The starting design is a 94-residue minibinder that rests its second and third helices against a hotdog fold thioesterase from Actinomycetes.

Starting design: SLARLERLLREGSRLAREQLRLAREALSIARRSNGDPADMRRVRELAAEVIALAPEFQATMSKVFGSGSLKPRVRRAVATYRDARLVLVRAARQ

Target: MTDTRSDPRPESPWITTDELNANGGELAARMGILFTEVGYDRVVATMPVEGNTQPYGILHGGASVVLAESVGSMMAVLYAGEGRAAVGMTINAIHHRPASSGMVTAVGTVMQAGRTTASIAIVLTDDQGRRVCSCTLLCQLRDAPPVQSGQRAG

The two are predicted to dock like this:
Amino acid sequence: MTDTRSDPRPESPWITTDELNANGGELAARMGILFTEVGYDRVVATMPVEGNTQPYGILHGGASVVLAESVGSMMAVLYAGEGRAAVGMTINAIHHRPASSGMVTAVGTVMQAGRTTASIAIVLTDDQGRRVCSCTLLCQLRDAPPVQSGQRAG
Amino acid sequence: SLARLERLLREGSRLAREQLRLAREALSIARRSNGDPADMRRVRELAAEVIALAPEFQATMSKVFGSGSLKPRVRRAVATYRDARLVLVRAARQ
Repeated sequence: MTDTRSDPRPESPWITTDELNANGGELAARMGILFTEVGYDRVVATMPVEGNTQPYGILHGGASVVLAESVGSMMAVLYAGEGRAAVGMTINAIHHRPASSGMVTAVGTVMQAGRTTASIAIVLTDDQGRRVCSCTLLCQLRDAPPVQSGQRAG
Repeated sequence: SLARLERLLREGSRLAREQLRLAREALSIARRSNGDPADMRRVRELAAEVIALAPEFQATMSKVFGSGSLKPRVRRAVATYRDARLVLVRAARQ
């Protein structure tokens, strides 16, 4: 829908990068995740490899997935709209290339979004633009977070 | 050249230390405050300053990453950057 170029969205998203980064959770802070773009066309975030490595000194595959889910969940929240929530259902990851230093960048784009679901593609690249990881995230979109059992993705 | 990389690393390290300094100031204010609106506004302002420095840090450091001889110093700069972000989370939790 939104990638069909026929689905009009507001000129700017209802969430800004400043708000998102200032209100980020503890995990994003520990990992050094920084959102640099938040919009209906894409969501972009970065993360350092240093401090997010597996025992042999390359980027932990799970760290890639956390970055991807953070980006994808934010994209799903944008499409859910103000006052609604997005809940992650599945994430799949394909790890293509190790990253041993520098930053990785995740770019999320919607594959399909409707009233109740969103699927998002997320691609991670290294400082040279090489593909490190490719992810797909499926989210359920819902009204108001459930009491006690409800959780907001991302 | 190594000289250029060292200059970039010094600037990245400076940015990380400034972020940490601002985050620690925010935490100090948050700890002594009991919800005072002026204190909370100042904490939010400091948080915004910390976040505003992060893109420059990342852009600067991305030019230094991959230098083997500078790895220990890069590691320390990134650690300081992450510490600043964690301190900021603690300030927000007060």

On the binder's helix 2, Ala54, Pro55 and Gln58 gather around target Leu34, while Phe65, in the following loop, lies against target Gly102 and Met103. Helix 3 stretches between salt bridges at either end, from Arg75 with target Glu50 to Arg93 with target Glu26. Each trial makes its swaps in the running best, which is at first this design. All structures and outcomes here are a model's predictions, and none is an experimental measurement.

## Trial 1: Position 78

What happens on swapping valine 78 to threonine in helix 3?

Result: Predicted affinity is about the same, and the swap is not kept. Threonine is branched like valine and sits against the same target residues, Pro48 and Glu50. Its similar shape may be enough, despite small shifts in contacts elsewhere.

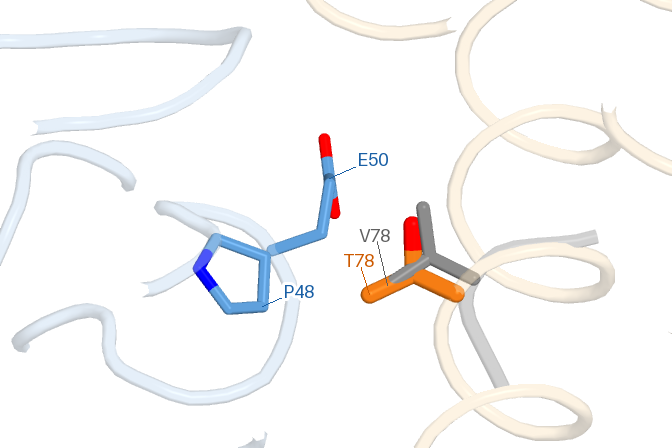
Valine 78 to threonine, with the old side chain in gray, the new one in orange, and target Pro48 and Glu50 in blue. The close-ups each come from a single predicted structure, whose polar contacts are dashed; the discussion ignores those that don't recur across predictions.

## Trial 2: Position 85

How does the binder respond to swapping arginine 85 to tryptophan, midway along helix 3?

Result: This is a large predicted loss, so Arg85 stays. Arginine lies against target Ala29 and hydrogen bonds to the backbone of target Ile33. With tryptophan, the model cannot place the binder reliably. A rigid ring probably cannot reproduce arginine's reach to that backbone.

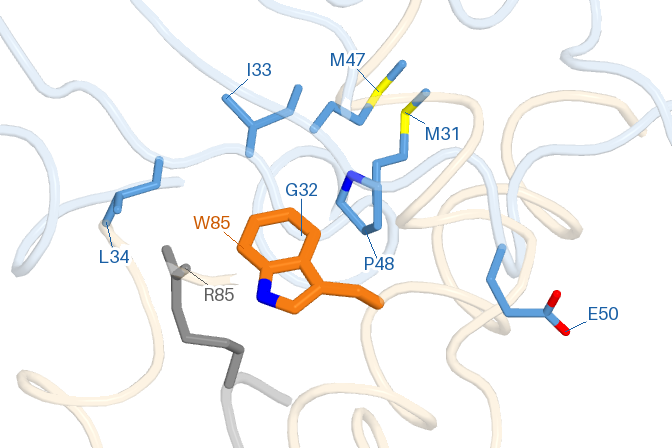
Arginine 85 to tryptophan, overlaid on the earlier pose near target Gly32, Ile33 and Leu34.

## Trial 3: Position 93

What comes of swapping arginine 93 to asparagine at the end of helix 3?

Result: By the model, the design is about as likely to bind, and the running best stands. The salt bridge to target Glu26 disappears, and the short, neutral asparagine only grazes that residue. Salt bridges at an interface's edge often add little because water competes for the charges, which may apply here.

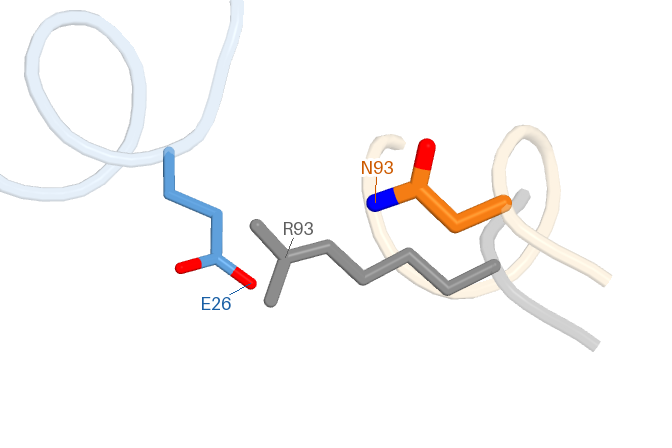
Arginine 93 to asparagine, beside target Glu26.

## Trial 4: Positions 85 and 86

What if two helix 3 neighbours change together, arginine 85 to methionine and leucine 86 to phenylalanine?

Result: Predicted affinity decreases sharply, and both swaps are dropped. No dependable binding arrangement emerges. Methionine's side chain cannot donate arginine's hydrogen bond to target Ile33, and phenylalanine adds bulk where leucine meets target Arg30. Either or both could be responsible.

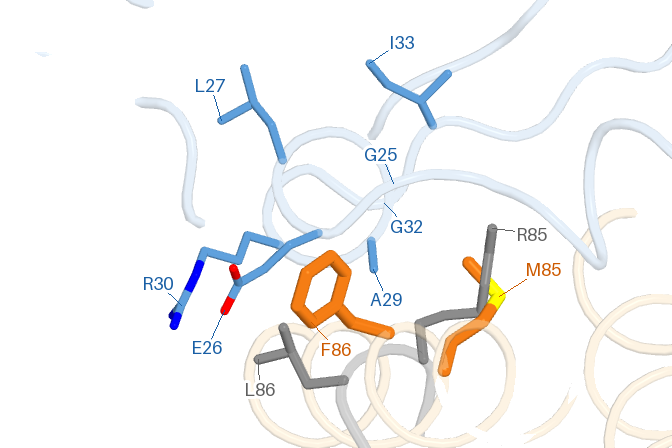
Arginine 85 to methionine and leucine 86 to phenylalanine, overlaid on the earlier pose near target Ala29, Arg30 and Ile33.

## Trial 5: Position 85

How does a small side chain fare, swapping arginine 85 to alanine?

Result: The design is far less likely to bind, by the model, and Arg85 remains. Alanine cannot make the side-chain bond to target Ile33, and the binder's placement becomes uncertain. Since both small and bulky replacements lose, arginine's particular length and hydrogen bonding seem to matter.

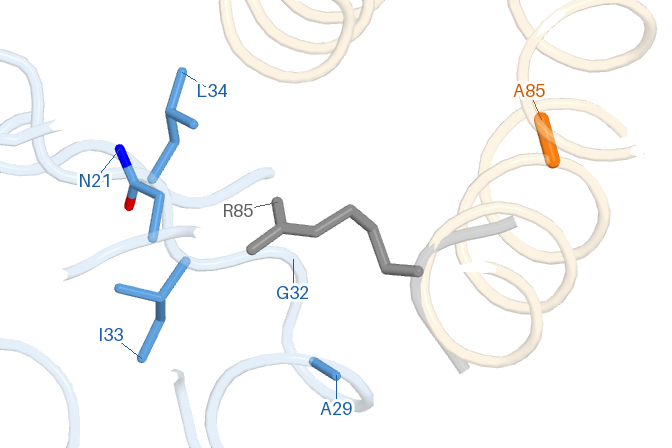
Arginine 85 to alanine, overlaid on the earlier pose near target Asn21, Ala29 and Ile33.

## Trial 6: Position 86

What does a polar group do next door, with leucine 86 to asparagine?

Result: The swap brings a large predicted loss and is discarded. Leucine rests against target Arg30, whereas the variant has no trustworthy docked position. An arginine's stem is nonpolar, so it plausibly suits leucine better than a polar amide.

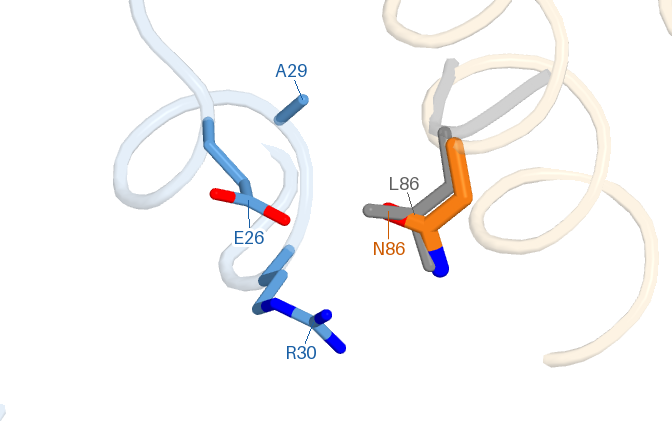
Leucine 86 to asparagine, overlaid on the earlier pose near target Glu26, Ala29 and Arg30.

## Trial 7: Position 82

What follows from swapping arginine 82 to methionine in helix 3?

Result: Predicted affinity increases greatly, making this the running best. Arginine hydrogen bonds to the backbones of target Arg30 and Gly51. Methionine gives up those bonds and nestles among target Met31, Gly32, Pro48 and Gly51, while binder Arg85 gains a hydrogen bond to the backbone of target Asn21. A flexible, nonpolar chain probably fills this patch without the cost of burying a charge.

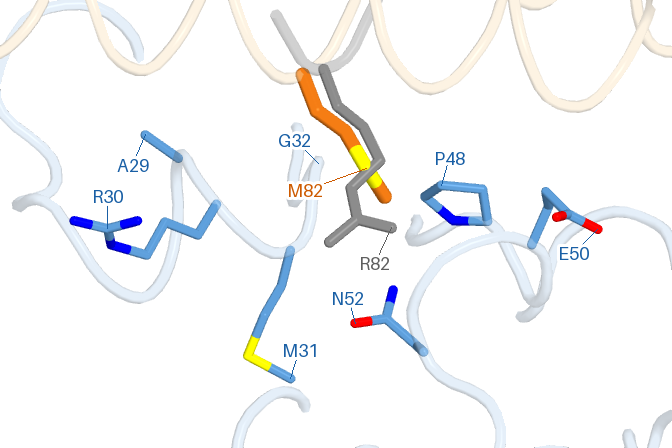
Arginine 82 to methionine, near target Arg30, Met31, Gly32 and Pro48.

## Trial 8: Position 82

What is the effect of shortening that side chain, methionine 82 to alanine?

Result: The predicted loss is large, so Met82 is retained. Alanine touches only target Arg30, giving up the packing against Met31, Gly32, Pro48 and Gly51. Binder Phe65 also loses contact with target Met103. This suggests that removing the charge is not enough and the space needs filling.

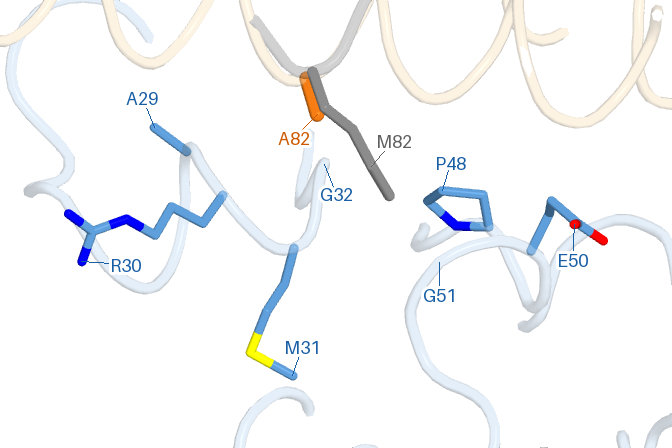
Methionine 82 to alanine, near target Arg30, Met31, Pro48 and Gly51.

## Trial 9: Position 82

How about an aromatic ring, swapping methionine 82 to tyrosine?

Result: By the model, this variant is much less likely to bind, and it is set aside. Methionine's fit between target Met31 and Pro48 gives way to an unreliable pose. Tyrosine may be too wide and stiff for a space that methionine can bend into.

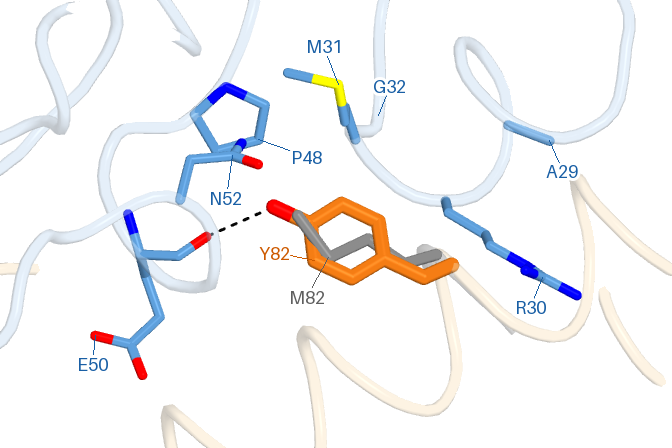
Methionine 82 to tyrosine, near target Met31, Gly32 and Pro48.

## Trial 10: Position 81

What happens one residue earlier in helix 3, with tyrosine 81 to leucine?

Result: Predicted affinity decreases steeply, and Tyr81 stays. In the running best, tyrosine only brushes target Gly32 and Leu34, yet with leucine the model finds no convincing complex. Such light contacts do not explain so large a loss.

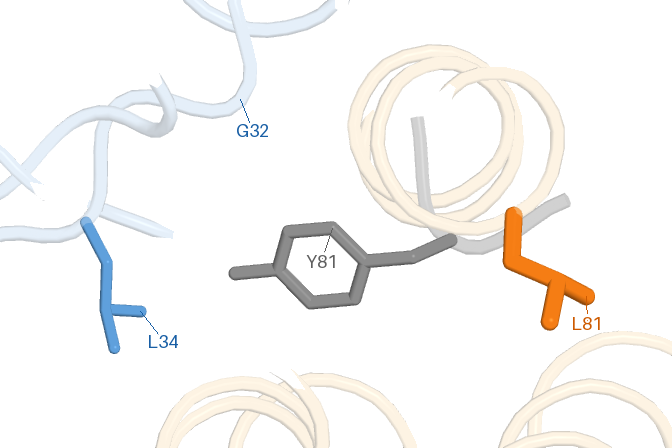
Tyrosine 81 to leucine, overlaid on the earlier pose beside target Gly32 and Leu34.

## Trial 11: Position 52

What does adding a charge to helix 2 do, swapping alanine 52 to arginine?

Result: There is essentially no predicted change, and the running best keeps Ala52. Neither side chain makes lasting contact with the target, so the new charge apparently has no partner.

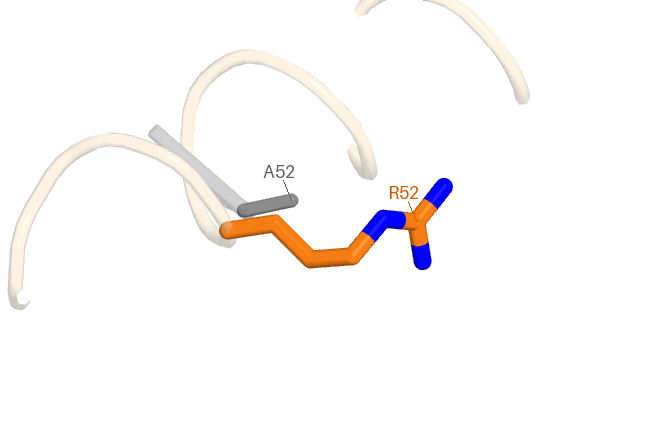
Alanine 52 to arginine, with no target residue near enough to be drawn.

## Trial 12: Position 92

How does alanine 92 to methionine fare, near the end of helix 3?

Result: It gives a predicted gain and becomes the running best. Alanine hardly reaches target Ala22 and Asn23, while methionine settles against both. Binder Leu88 also comes to rest on target Ala22, although binder Arg85 loses its bond to target Asn21. The longer chain seems to help by extending the packed surface.

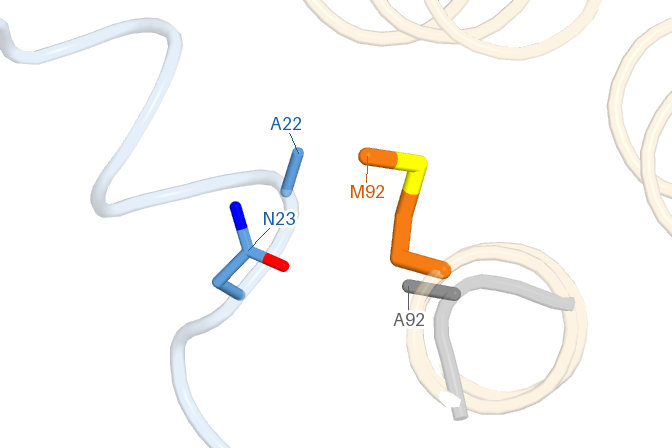
Alanine 92 to methionine, beside target Ala22 and Asn23.

## Trial 13: Positions 85 and 90

What if helix 3 carries less charge, with arginine 85 to serine and arginine 90 to asparagine?

Result: A large predicted loss follows, and neither swap is kept. The model can no longer position the binder with confidence. Changing Arg90 removes a like charge near target Arg30, but also the salt bridge it now makes with target Glu26. Serine is probably too short to reach target Ile33, which fits the earlier losses at position 85, though this trial cannot separate the two effects.

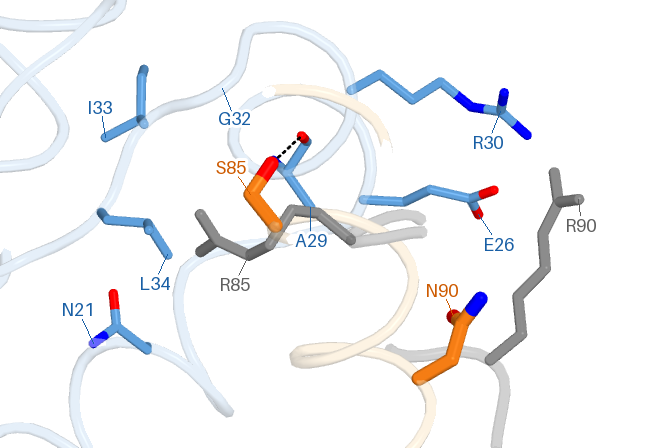
Arginine 85 to serine and arginine 90 to asparagine, near target Glu26, Arg30 and Ile33.

## Trial 14: Position 82

What comes of swapping methionine 82 to tryptophan?

Result: Binding becomes far less likely, by the model, so Met82 stays. Methionine here touches target Arg30, Met31, Gly32, Pro48 and Gly51, while tryptophan leaves the pose in doubt. As with tyrosine, the likely trouble is a rigid ring in a confined space.

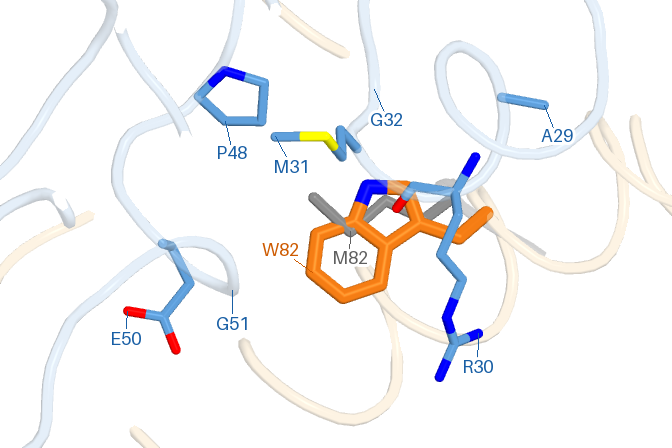
Methionine 82 to tryptophan, near target Met31, Gly32, Pro48 and Gly51.

## Trial 15: Position 65

How does the binder's loop take a swap of phenylalanine 65 to tryptophan?

Result: Predicted affinity holds roughly steady, and Phe65 is retained. Tryptophan keeps the contacts with target Gly102 and Met103 and also reaches Pro48. There appears to be room for a larger ring, but extra contact need not bring a gain.

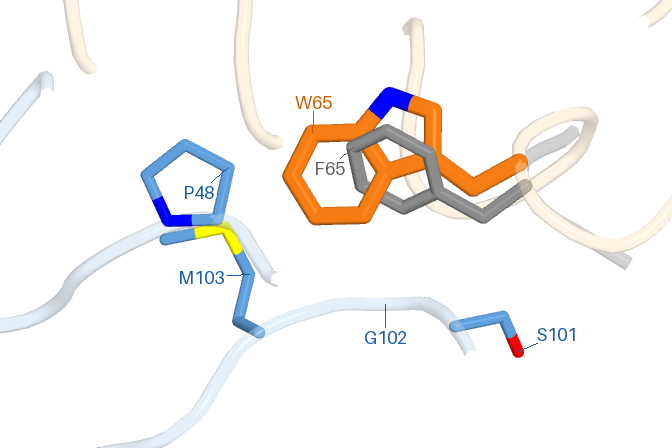
Phenylalanine 65 to tryptophan, near target Pro48, Gly102 and Met103.

## Trial 16: Positions 54 and 65

What happens with alanine 54 to aspartate in helix 2, together with phenylalanine 65 to leucine in the loop?

Result: Predicted affinity decreases greatly, and the pair is dropped. The variant has no reliable placement. Aspartate puts a charge where alanine meets the nonpolar target Leu34, and leucine offers less surface to target Gly102 and Met103. Both are plausible causes, and neither is tested alone.

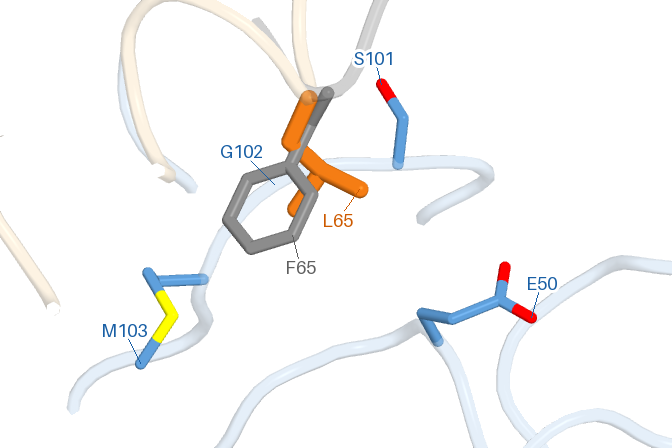
Phenylalanine 65 to leucine, overlaid on the earlier pose near target Ser101, Gly102 and Met103.

## Trial 17: Positions 5 and 55

What about leucine 5 to glutamine in helix 1, along with proline 55 to lysine in helix 2?

Result: The design is more likely to bind, by the model, and both swaps enter the running best. Lysine keeps proline's contact with target Leu34 and adds a hydrogen bond to target Thr17 and a salt bridge with target Asp18. Position 5 has no stable target contact before or after. Lysine is thus the likelier contributor, perhaps also because it suits a helix better than proline, but its effect is not isolated.

Elsewhere, binder Tyr81 gains a hydrogen bond to the backbone of target Gly32, and binder Val89 meets target Ala29. Binder Phe65 loses its packing against target Gly102 and Met103, as does Met82 against target Arg30.

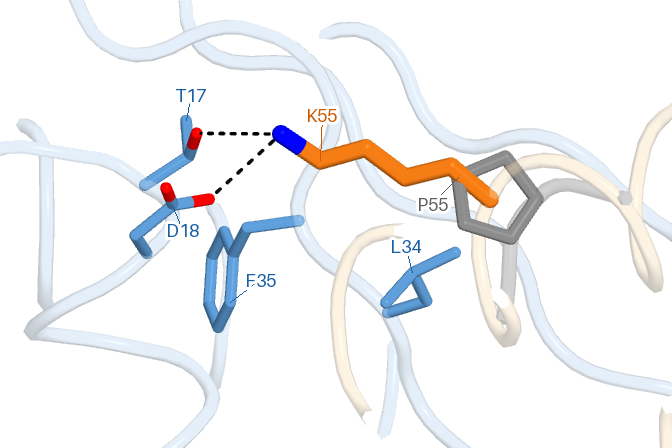
Proline 55 to lysine, near target Thr17, Asp18 and Leu34.

## The overall best

The best design comes from trial 17 and carries leucine 5 to glutamine, proline 55 to lysine, arginine 82 to methionine and alanine 92 to methionine. It shows a large predicted gain over the start, with a confidently modelled interface.

Final design: SLARQERLLREGSRLAREQLRLAREALSIARRSNGDPADMRRVRELAAEVIALAKEFQATMSKVFGSGSLKPRVRRAVATYMDARLVLVRAMRQ

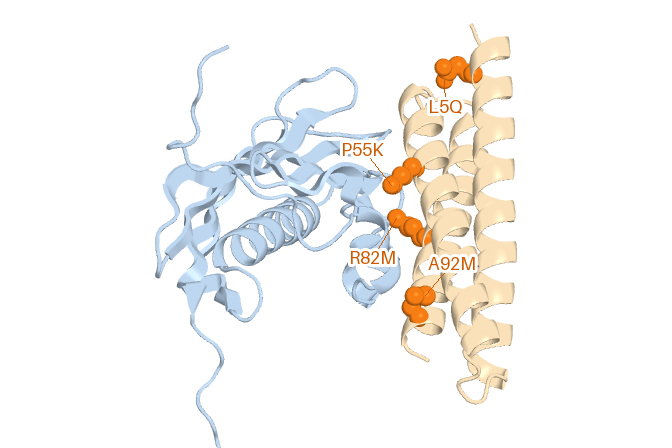
The final complex, with the target in pale blue, the binder in pale orange, and side chains that differ from the start as orange spheres.

## What this target wants

The predictions favor an interface centred on the binder's helix 3. Position 82 does best with methionine, flexible and nonpolar, against target Met31 and Gly51. Position 85 favors arginine, which reaches the backbone of target Ile33. Beside them, Tyr81 and Leu86 are worth preserving, and a longer nonpolar chain at 92 extends the packing to target Ala22. On helix 2, the predictions lean toward a small nonpolar residue at 54 against target Leu34 and lysine at 55 facing target Asp18, though both lessons come from paired swaps.

The single swaps tried at binder positions 52, 65, 78 and 93 make little predicted difference. The choices to avoid, by the model, are arginine, alanine or a bulky ring at 82, leucine at 81, a short polar residue at 86, and giving up the arginine at 85.